The target is a DUF5050 domain-containing protein from Lachnospiraceae.

Target sequence: MDALILTSKISFDGENIFYKNRQSVLTRYNVSRGETTLYENIIARDFCMDEQSIYYVSRTDGGGVYSCDKDGNNKKLIGNVPAMSVTCDADNIYVLAGESGKEIVFSKSGW

Starting nanobody, numbered sequentially: QVQLQESGGGLVQAGGSLRLSCAASGTTYSFILAGWYRQAPGKEREFVAAITSSGSTYYADSVKGRFTISRDNAKNTVYLQMNSLKPEDTAVYYCAVLMWIDSDDDLKSYWGQGTQVTVSS

The predicted pose of the binder on its target:
Amino acid sequence: MDALILTSKISFDGENIFYKNRQSVLTRYNVSRGETTLYENIIARDFCMDEQSIYYVSRTDGGGVYSCDKDGNNKKLIGNVPAMSVTCDADNIYVLAGESGKEIVFSKSGW
Amino acid sequence: QVQLQESGGGLVQAGGSLRLSCAASGTTYSFILAGWYRQAPGKEREFVAAITSSGSTYYADSVKGRFTISRDNAKNTVYLQMNSLKPEDTAVYYCAVLMWIDSDDDLKSYWGQGTQVTVSS
Repeated sequence: MDALILTSKISFDGENIFYKNRQSVLTRYNVSRGETTLYENIIARDFCMDEQSIYYVSRTDGGGVYSCDKDGNNKKLIGNVPAMSVTCDADNIYVLAGESGKEIVFSKSGW
Repeated sequence: QVQLQESGGGLVQAGGSLRLSCAASGTTYSFILAGWYRQAPGKEREFVAAITSSGSTYYADSVKGRFTISRDNAKNTVYLQMNSLKPEDTAVYYCAVLMWIDSDDDLKSYWGQGTQVTVSS
């Protein structure tokens, strides 16, 4: 049994499915073409997206919370916090800190 | 292996309605998403609507407010209710199901053979 199949988090933008693979690498699958692309420099514990950006908790780089564009470029540090999960809405990014379980809120307009 | 059977296409006047169905058969699914794509002559296949295993829905901007996707899990069937149809909706409509591949960490799309929708002015 492959434990990586247990991850349930995916994002769909009408063309691509974004998910993290068995090695926690952010991965994009184009539904129409049947093509898979690996974001080899994005190794994430968790991620979420909006129309413009990917927000992720890095397993590398000291475990911070980052953003990038949907092609994986223009990486920015959002918060240097060890986190377990990330979600977002129109205005904010919500992060659960790893040990405490404390929710930390970052405004999308404040970086 | 998964087999998809579309139905419900046909000829309709502008402003009319059609309901497409996609019945899925085969082994137990590990599906992520089911949806509809369309292809007009001379154009690339484009996304229309999708519904996830959790029930979240997605629509192309061109169909929002006019089309509704839904599921009947007991029948393994996905529906596309198409209202206020326009001539530019004319296309072959394809059902698609997205599933995890066994023992791999990859996705695969499965497609039906398509059903023609023609909207006359």

All structures and binding effects described here are computed predictions, not measurements.

## Trial 1: L98Y/S103K/L107P/K108L

Four changes land in the binder's CDR3 loop. Leu98 and Leu107 both touch the target's Ile17 and Tyr29, and Leu107 also reaches its Tyr19. Ser103 and Lys108 make little or no contact.

Together, the changes are expected to reduce affinity. The binder shifts, and although Lys103 gains hydrogen bonds, Tyr98 loses target Tyr29 and Pro107 loses Ile17 and Tyr19. Disrupted packing may be the cost. The starting design stays.

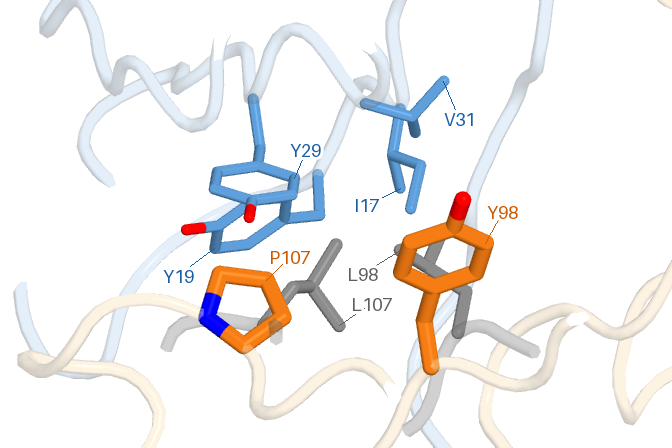
L98Y/L107P near target Ile17, Tyr19, Tyr29 and Val31, with old side chains gray, new ones orange and target residues blue. Only one of the repeated predictions is pictured each time, with dashes for its possible hydrogen bonds; the text counts only contacts that most of the models share.

## Trial 2: K108R

Lys108, which only grazes target Tyr29, becomes arginine. Predicted affinity is about the same, so lysine stays. Arginine keeps both the positive charge and the marginal contact.

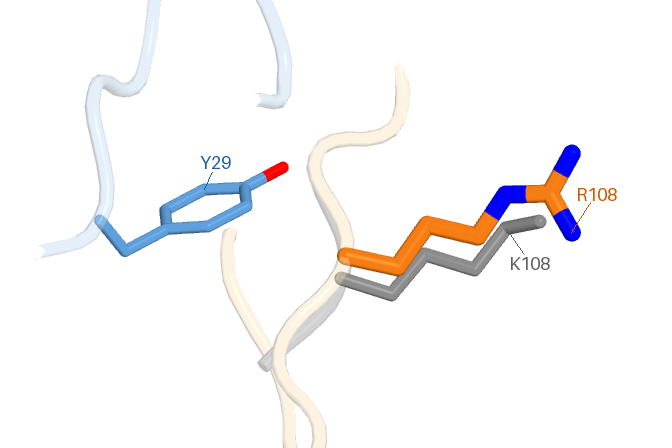
K108R beside target Tyr29.

## Trial 3: L98F/S109Y

Aromatic rings replace Leu98, which rests against target Ile17 and Tyr29, and Ser109, which hydrogen-bonds to that tyrosine and the target's Val31 backbone.

The pair is expected to hurt badly and is dropped. No reliable bound arrangement emerges. The rings may be too large, though their effects cannot be separated.

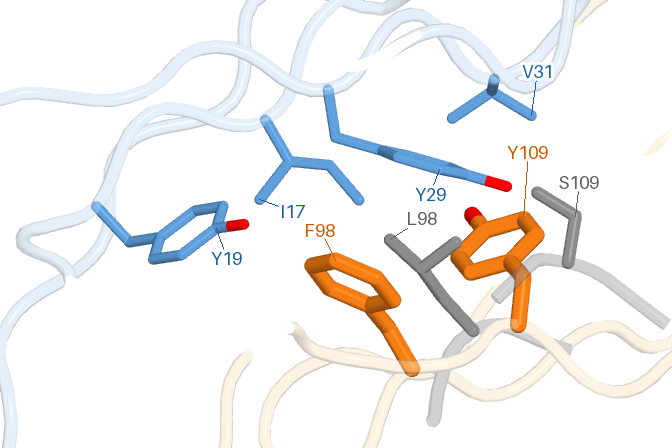
L98F/S109Y with target Ile17, Tyr19, Tyr29 and Val31.

## Trial 4: L98T

Leu98, against target Ile17 and Tyr29, now becomes the smaller threonine. This is expected to enhance affinity, giving a new best design so far.

Thr98 keeps both contacts, and the binder's CDR1 residues Ile32 and Leu33 now reach Ile17 too. A shorter side chain may let these hydrophobic neighbors close in, outweighing Ser109's lost bond to target Val31.

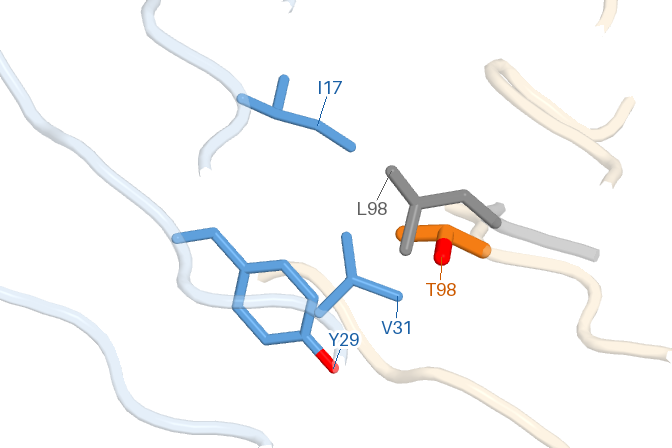
L98T with target Ile17, Tyr29 and Val31.

## Trial 5: W100V/K108R

Trp100, which leans on target Tyr19, shrinks to valine, while peripheral Lys108 becomes arginine. The combination is expected to help, and both changes carry forward.

Val100 nestles against the target's Ala3, Ile5 and Leu6. Binder Asp105 trades its hydrogen bonds with target Tyr19 and Arg22 for bonds to the Leu4 and Ile5 backbone. Since K108R alone made little difference, valine's fit to this hydrophobic N-terminal stretch is the likelier cause.

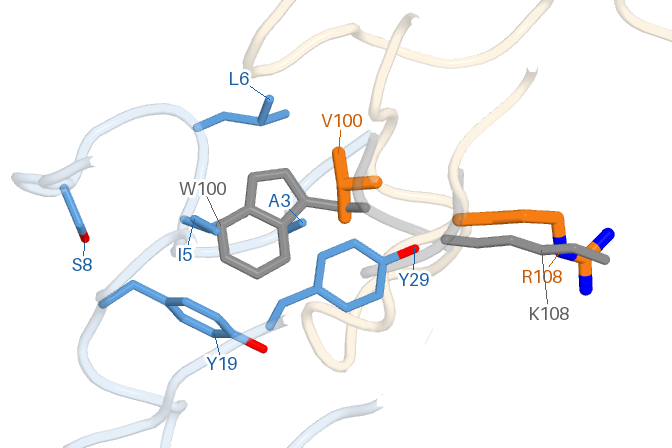
W100V/K108R with target Ala3, Ile5, Leu6, Tyr19 and Tyr29.

## Trial 6: S30E

In CDR1, glutamate replaces Ser30, which touches target Leu6. Little effect on affinity is expected, and serine stays. Glu30 finds no lasting partner, suggesting that the original contact matters little.

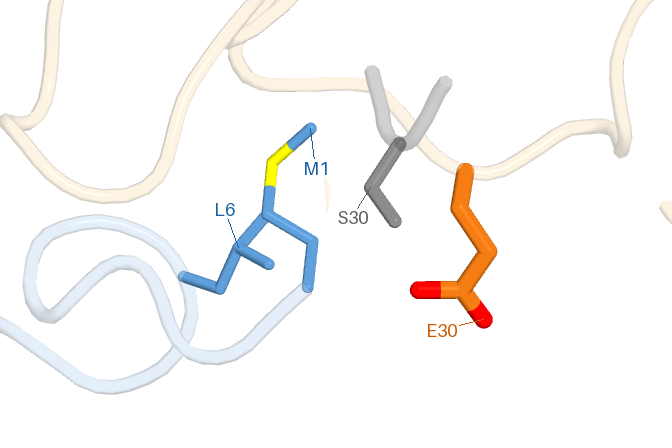
S30E with target Met1 and Leu6.

## Trial 7: Y29W/T98W/D102F/D105W

Four positions receive large aromatics. The binder's own Tyr29 has no lasting contact, and Asp102 only brushes the target's N-terminus. Thr98 touches target Ile17 and Tyr29, while Asp105 bonds to the target's Leu4 and Ile5 backbone.

This set is expected to reduce affinity sharply and is discarded. Trp98, Phe102 and Trp105 all find contacts, but the binder shifts, Asp105's hydrogen bonds vanish, and Ile32 and Val100 lose packing. The added bulk probably displaces a closer fit.

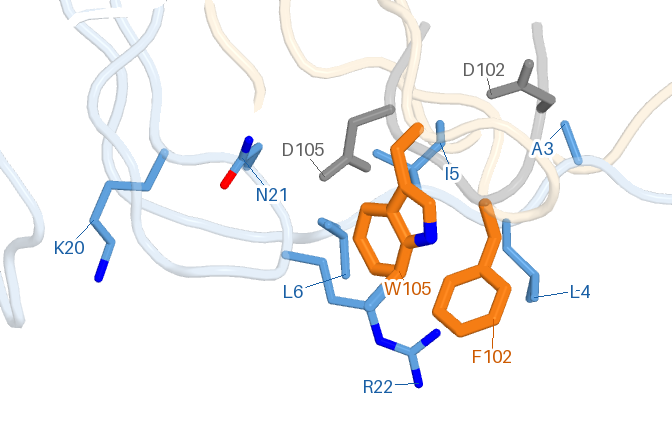
D102F/D105W with target Leu4, Ile5, Leu6 and Arg22.

## Trial 8: S109F

Ser109 hydrogen-bonds to target Tyr29 through both backbone and side chain. Phenylalanine in its place is expected to hurt severely, so serine remains. The binder cannot be placed reliably, perhaps because the ring prevents the close approach that the backbone bond needs.

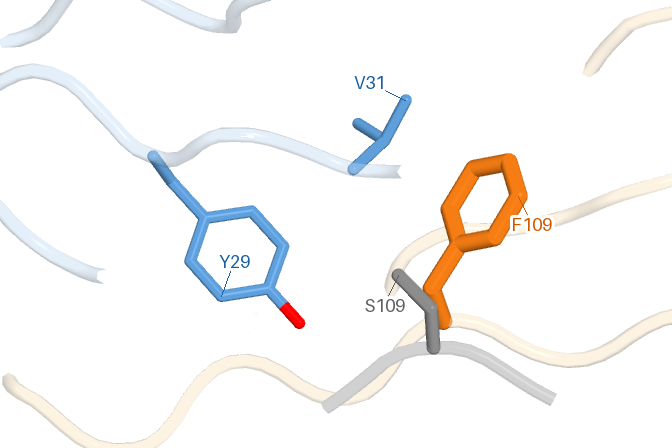
S109F with target Tyr29 and Val31.

## Trial 9: Y29G/D105G

Glycines replace the binder's unengaged Tyr29 and its Asp105, which bonds to the target's Leu4 and Ile5 backbone. Predicted affinity hardly moves, and neither change is kept.

The binder repositions, with the Gly105 backbone bonding to target Tyr19 and Leu107 reaching target Ile17. These contacts may offset those lost.

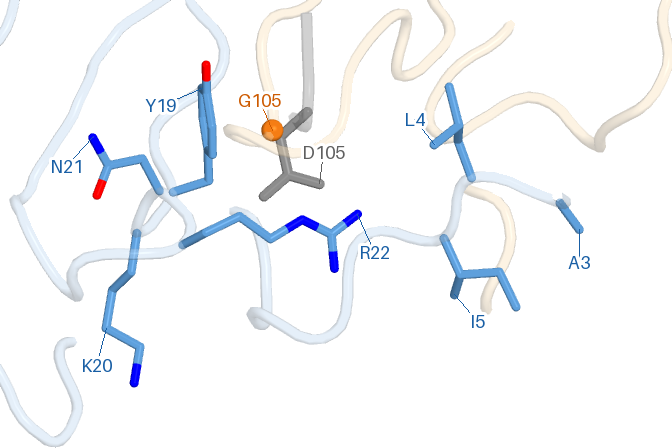
D105G with target Leu4, Ile5, Tyr19 and Arg22.

## Trial 10: D105T

Asp105, the partner of target Leu4 and Ile5, next becomes threonine. This is expected to be neutral, so aspartate stays. Thr105 touches target Leu6 and hydrogen-bonds to Tyr19 and the Arg22 backbone, apparently an equally good arrangement.

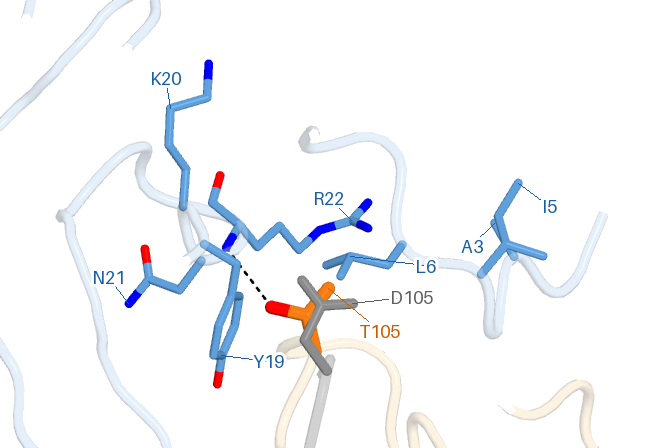
D105T with target Ile5, Leu6, Tyr19 and Arg22.

## Trial 11: S109L

Leucine replaces Ser109, the hydrogen-bond partner of target Tyr29. The change is expected to reduce affinity greatly and is rejected.

Leu109 touches target Val31, but the bonds to Tyr29 disappear, including the backbone one. Leucine has the same backbone groups as serine, so its bulk is the likely obstacle.

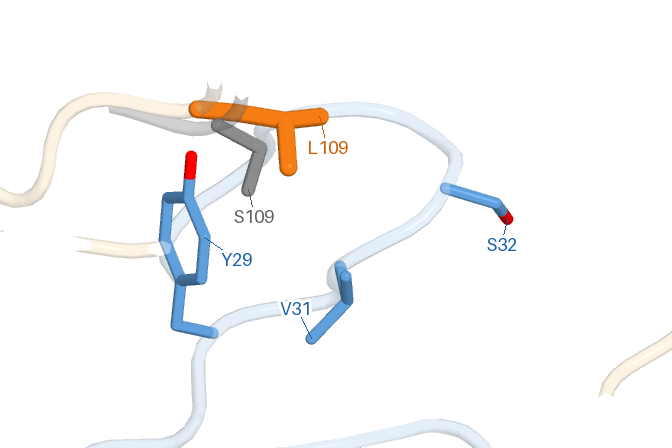
S109L with target Tyr29, Val31 and Ser32.

## Trial 12: L33N

Leu33 lies against target Phe12 and Ile17 and becomes asparagine, similar in size but polar. This is expected to hurt a great deal, and leucine stays.

The prediction yields no dependable complex. Plausibly, an amide here would have to shed its water without finding hydrogen-bond partners on the hydrophobic patch.

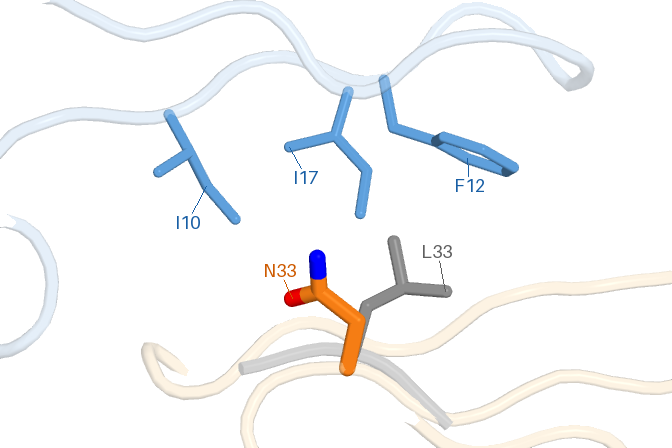
L33N, laid onto the earlier design's pose, with target Ile10, Phe12 and Ile17.

## Trial 13: Y29D

The binder's Tyr29, which has no steady partner, becomes aspartate. Affinity is expected to stay level, and the change is not kept. Asp29 merely skims target Leu6, consistent with a position outside the core interface.

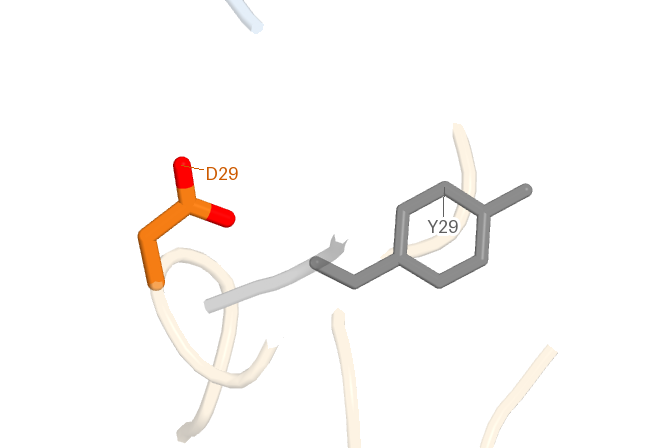
Y29D, with the old binder laid onto the new pose and no target residue close enough to draw.

## Trial 14: D105N

Asparagine removes the charge of Asp105, which bonds to the target's Leu4 and Ile5 backbone. It is expected neither to help nor to hurt, leaving the best design so far unchanged.

Asn105 hydrogen-bonds to target Tyr19 and the Lys20 backbone, and touches Leu6 and Asn21. Negative charge seems dispensable here.

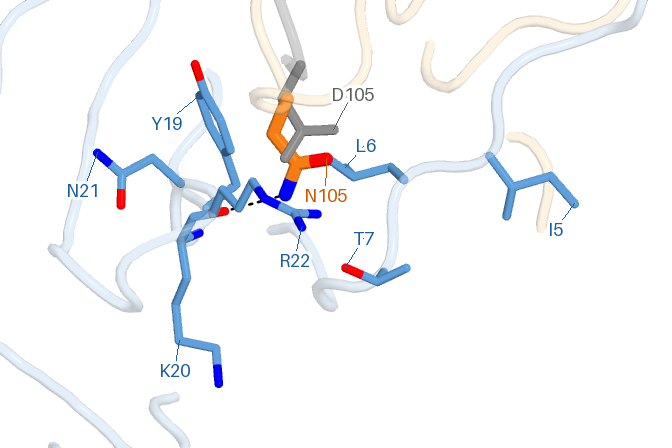
D105N with target Leu6, Tyr19, Lys20 and Asn21.

## Trial 15: S30E/S103R/D106Y/S109A

Three serines and an aspartate change. Ser30 touches target Leu6, the Ser103 backbone bonds to target Arg22, Asp106 has no lasting contact, and Ser109 bonds to target Tyr29.

The set is expected to enhance affinity and becomes the best design so far. Tyr106 gains a contact with target Thr36. Ala109 lacks serine's hydroxyl but keeps the backbone bond and sits against Tyr29. Arg103 preserves its backbone bond, Glu30 makes scant contact, and the binder's framework Arg45 now bonds to the target's Ser32 backbone. A broader interface may explain the gain, but no single change can claim it.

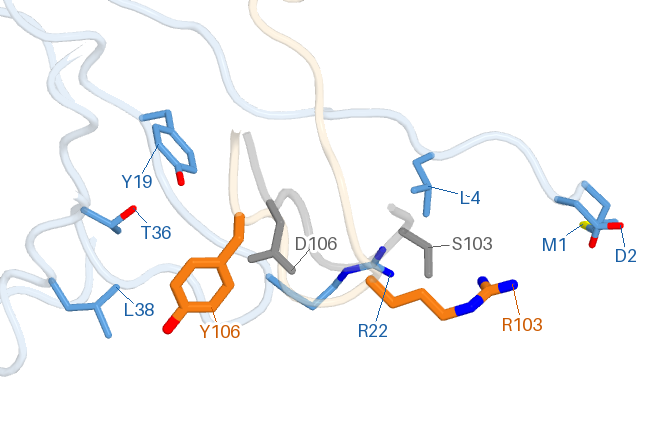
S103R/D106Y with target Leu4, Tyr19, Arg22, Thr36 and Leu38.

## Trial 16: Y106N

Tyr106, resting on target Thr36, becomes asparagine. Expected affinity is essentially unchanged, and tyrosine stays. Asn106 loses Thr36 and only brushes target Tyr19, so the Thr36 contact alone is unlikely to explain the previous gain.

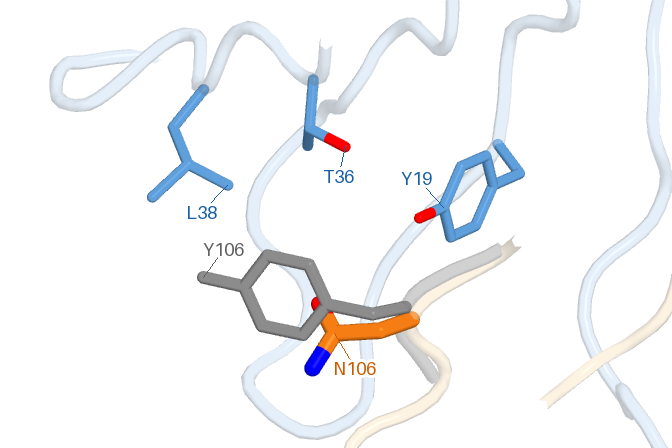
Y106N with target Tyr19, Thr36 and Leu38.

## Trial 17: D104Y/R108V

Two charged residues become uncharged: Asp104, which lightly touches target Asn21, Arg22 and Gln23, and Arg108, which grazes target Tyr29. The pair is expected to hurt and is dropped.

Neither replacement makes firm contact, and binder Asp105 loses the contact with target Leu6 and the backbone bond to Tyr19 that it has in the best design so far. The loop may be subtly reshaped, but the changed residues' own contacts do not explain the result.

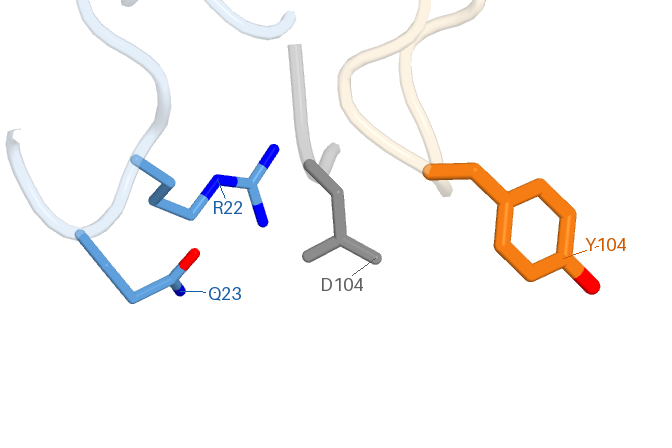
D104Y with target Arg22 and Gln23.

## What this target wants

The overall best design comes from trial 15. It carries S30E/L98T/W100V/S103R/D106Y/K108R/S109A, which together are expected to enhance affinity greatly over the start.

Final sequence: QVQLQESGGGLVQAGGSLRLSCAASGTTYEFILAGWYRQAPGKEREFVAAITSSGSTYYADSVKGRFTISRDNAKNTVYLQMNSLKPEDTAVYYCAVTMVIDRDDYLRAYWGQGTQVTVSS

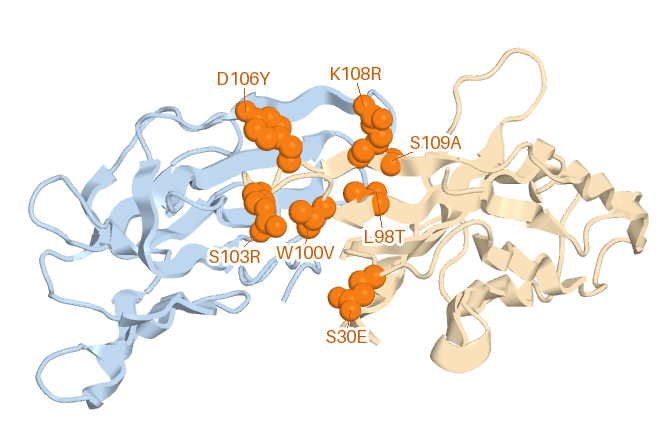
The final complex, with the target pale blue, the binder pale orange and side chains that differ from the start as orange spheres.

The predictions favor hydrophobic cover for the target's Ile10, Phe12 and Ile17. Binder Ile32 and Leu33 supply it, with Phe47, Ala50 and Tyr58 also surrounding Phe12, while Tyr37 and Trp111 cover target Val31. Of these binder residues, only Leu33 is tested, and it appears to need a nonpolar side chain.

In CDR3, the predictions favor compact residues: threonine at 98 against target Ile17 and Tyr29, valine at 100 against the target's N-terminal leucines, and alanine or serine at 109, small enough to preserve the backbone bond to Tyr29. Leu107 spans target Ile17, Tyr19 and Tyr29 and looks worth keeping. Binder positions 29, 30 and 106 are more forgiving, and 105 accepts several small or polar residues.

The clearest things to avoid are bulk at 109 and polarity at 33. Aromatics at 98 are also suspect, although they appear only alongside other changes, as is replacing Asp104 and Arg108 together.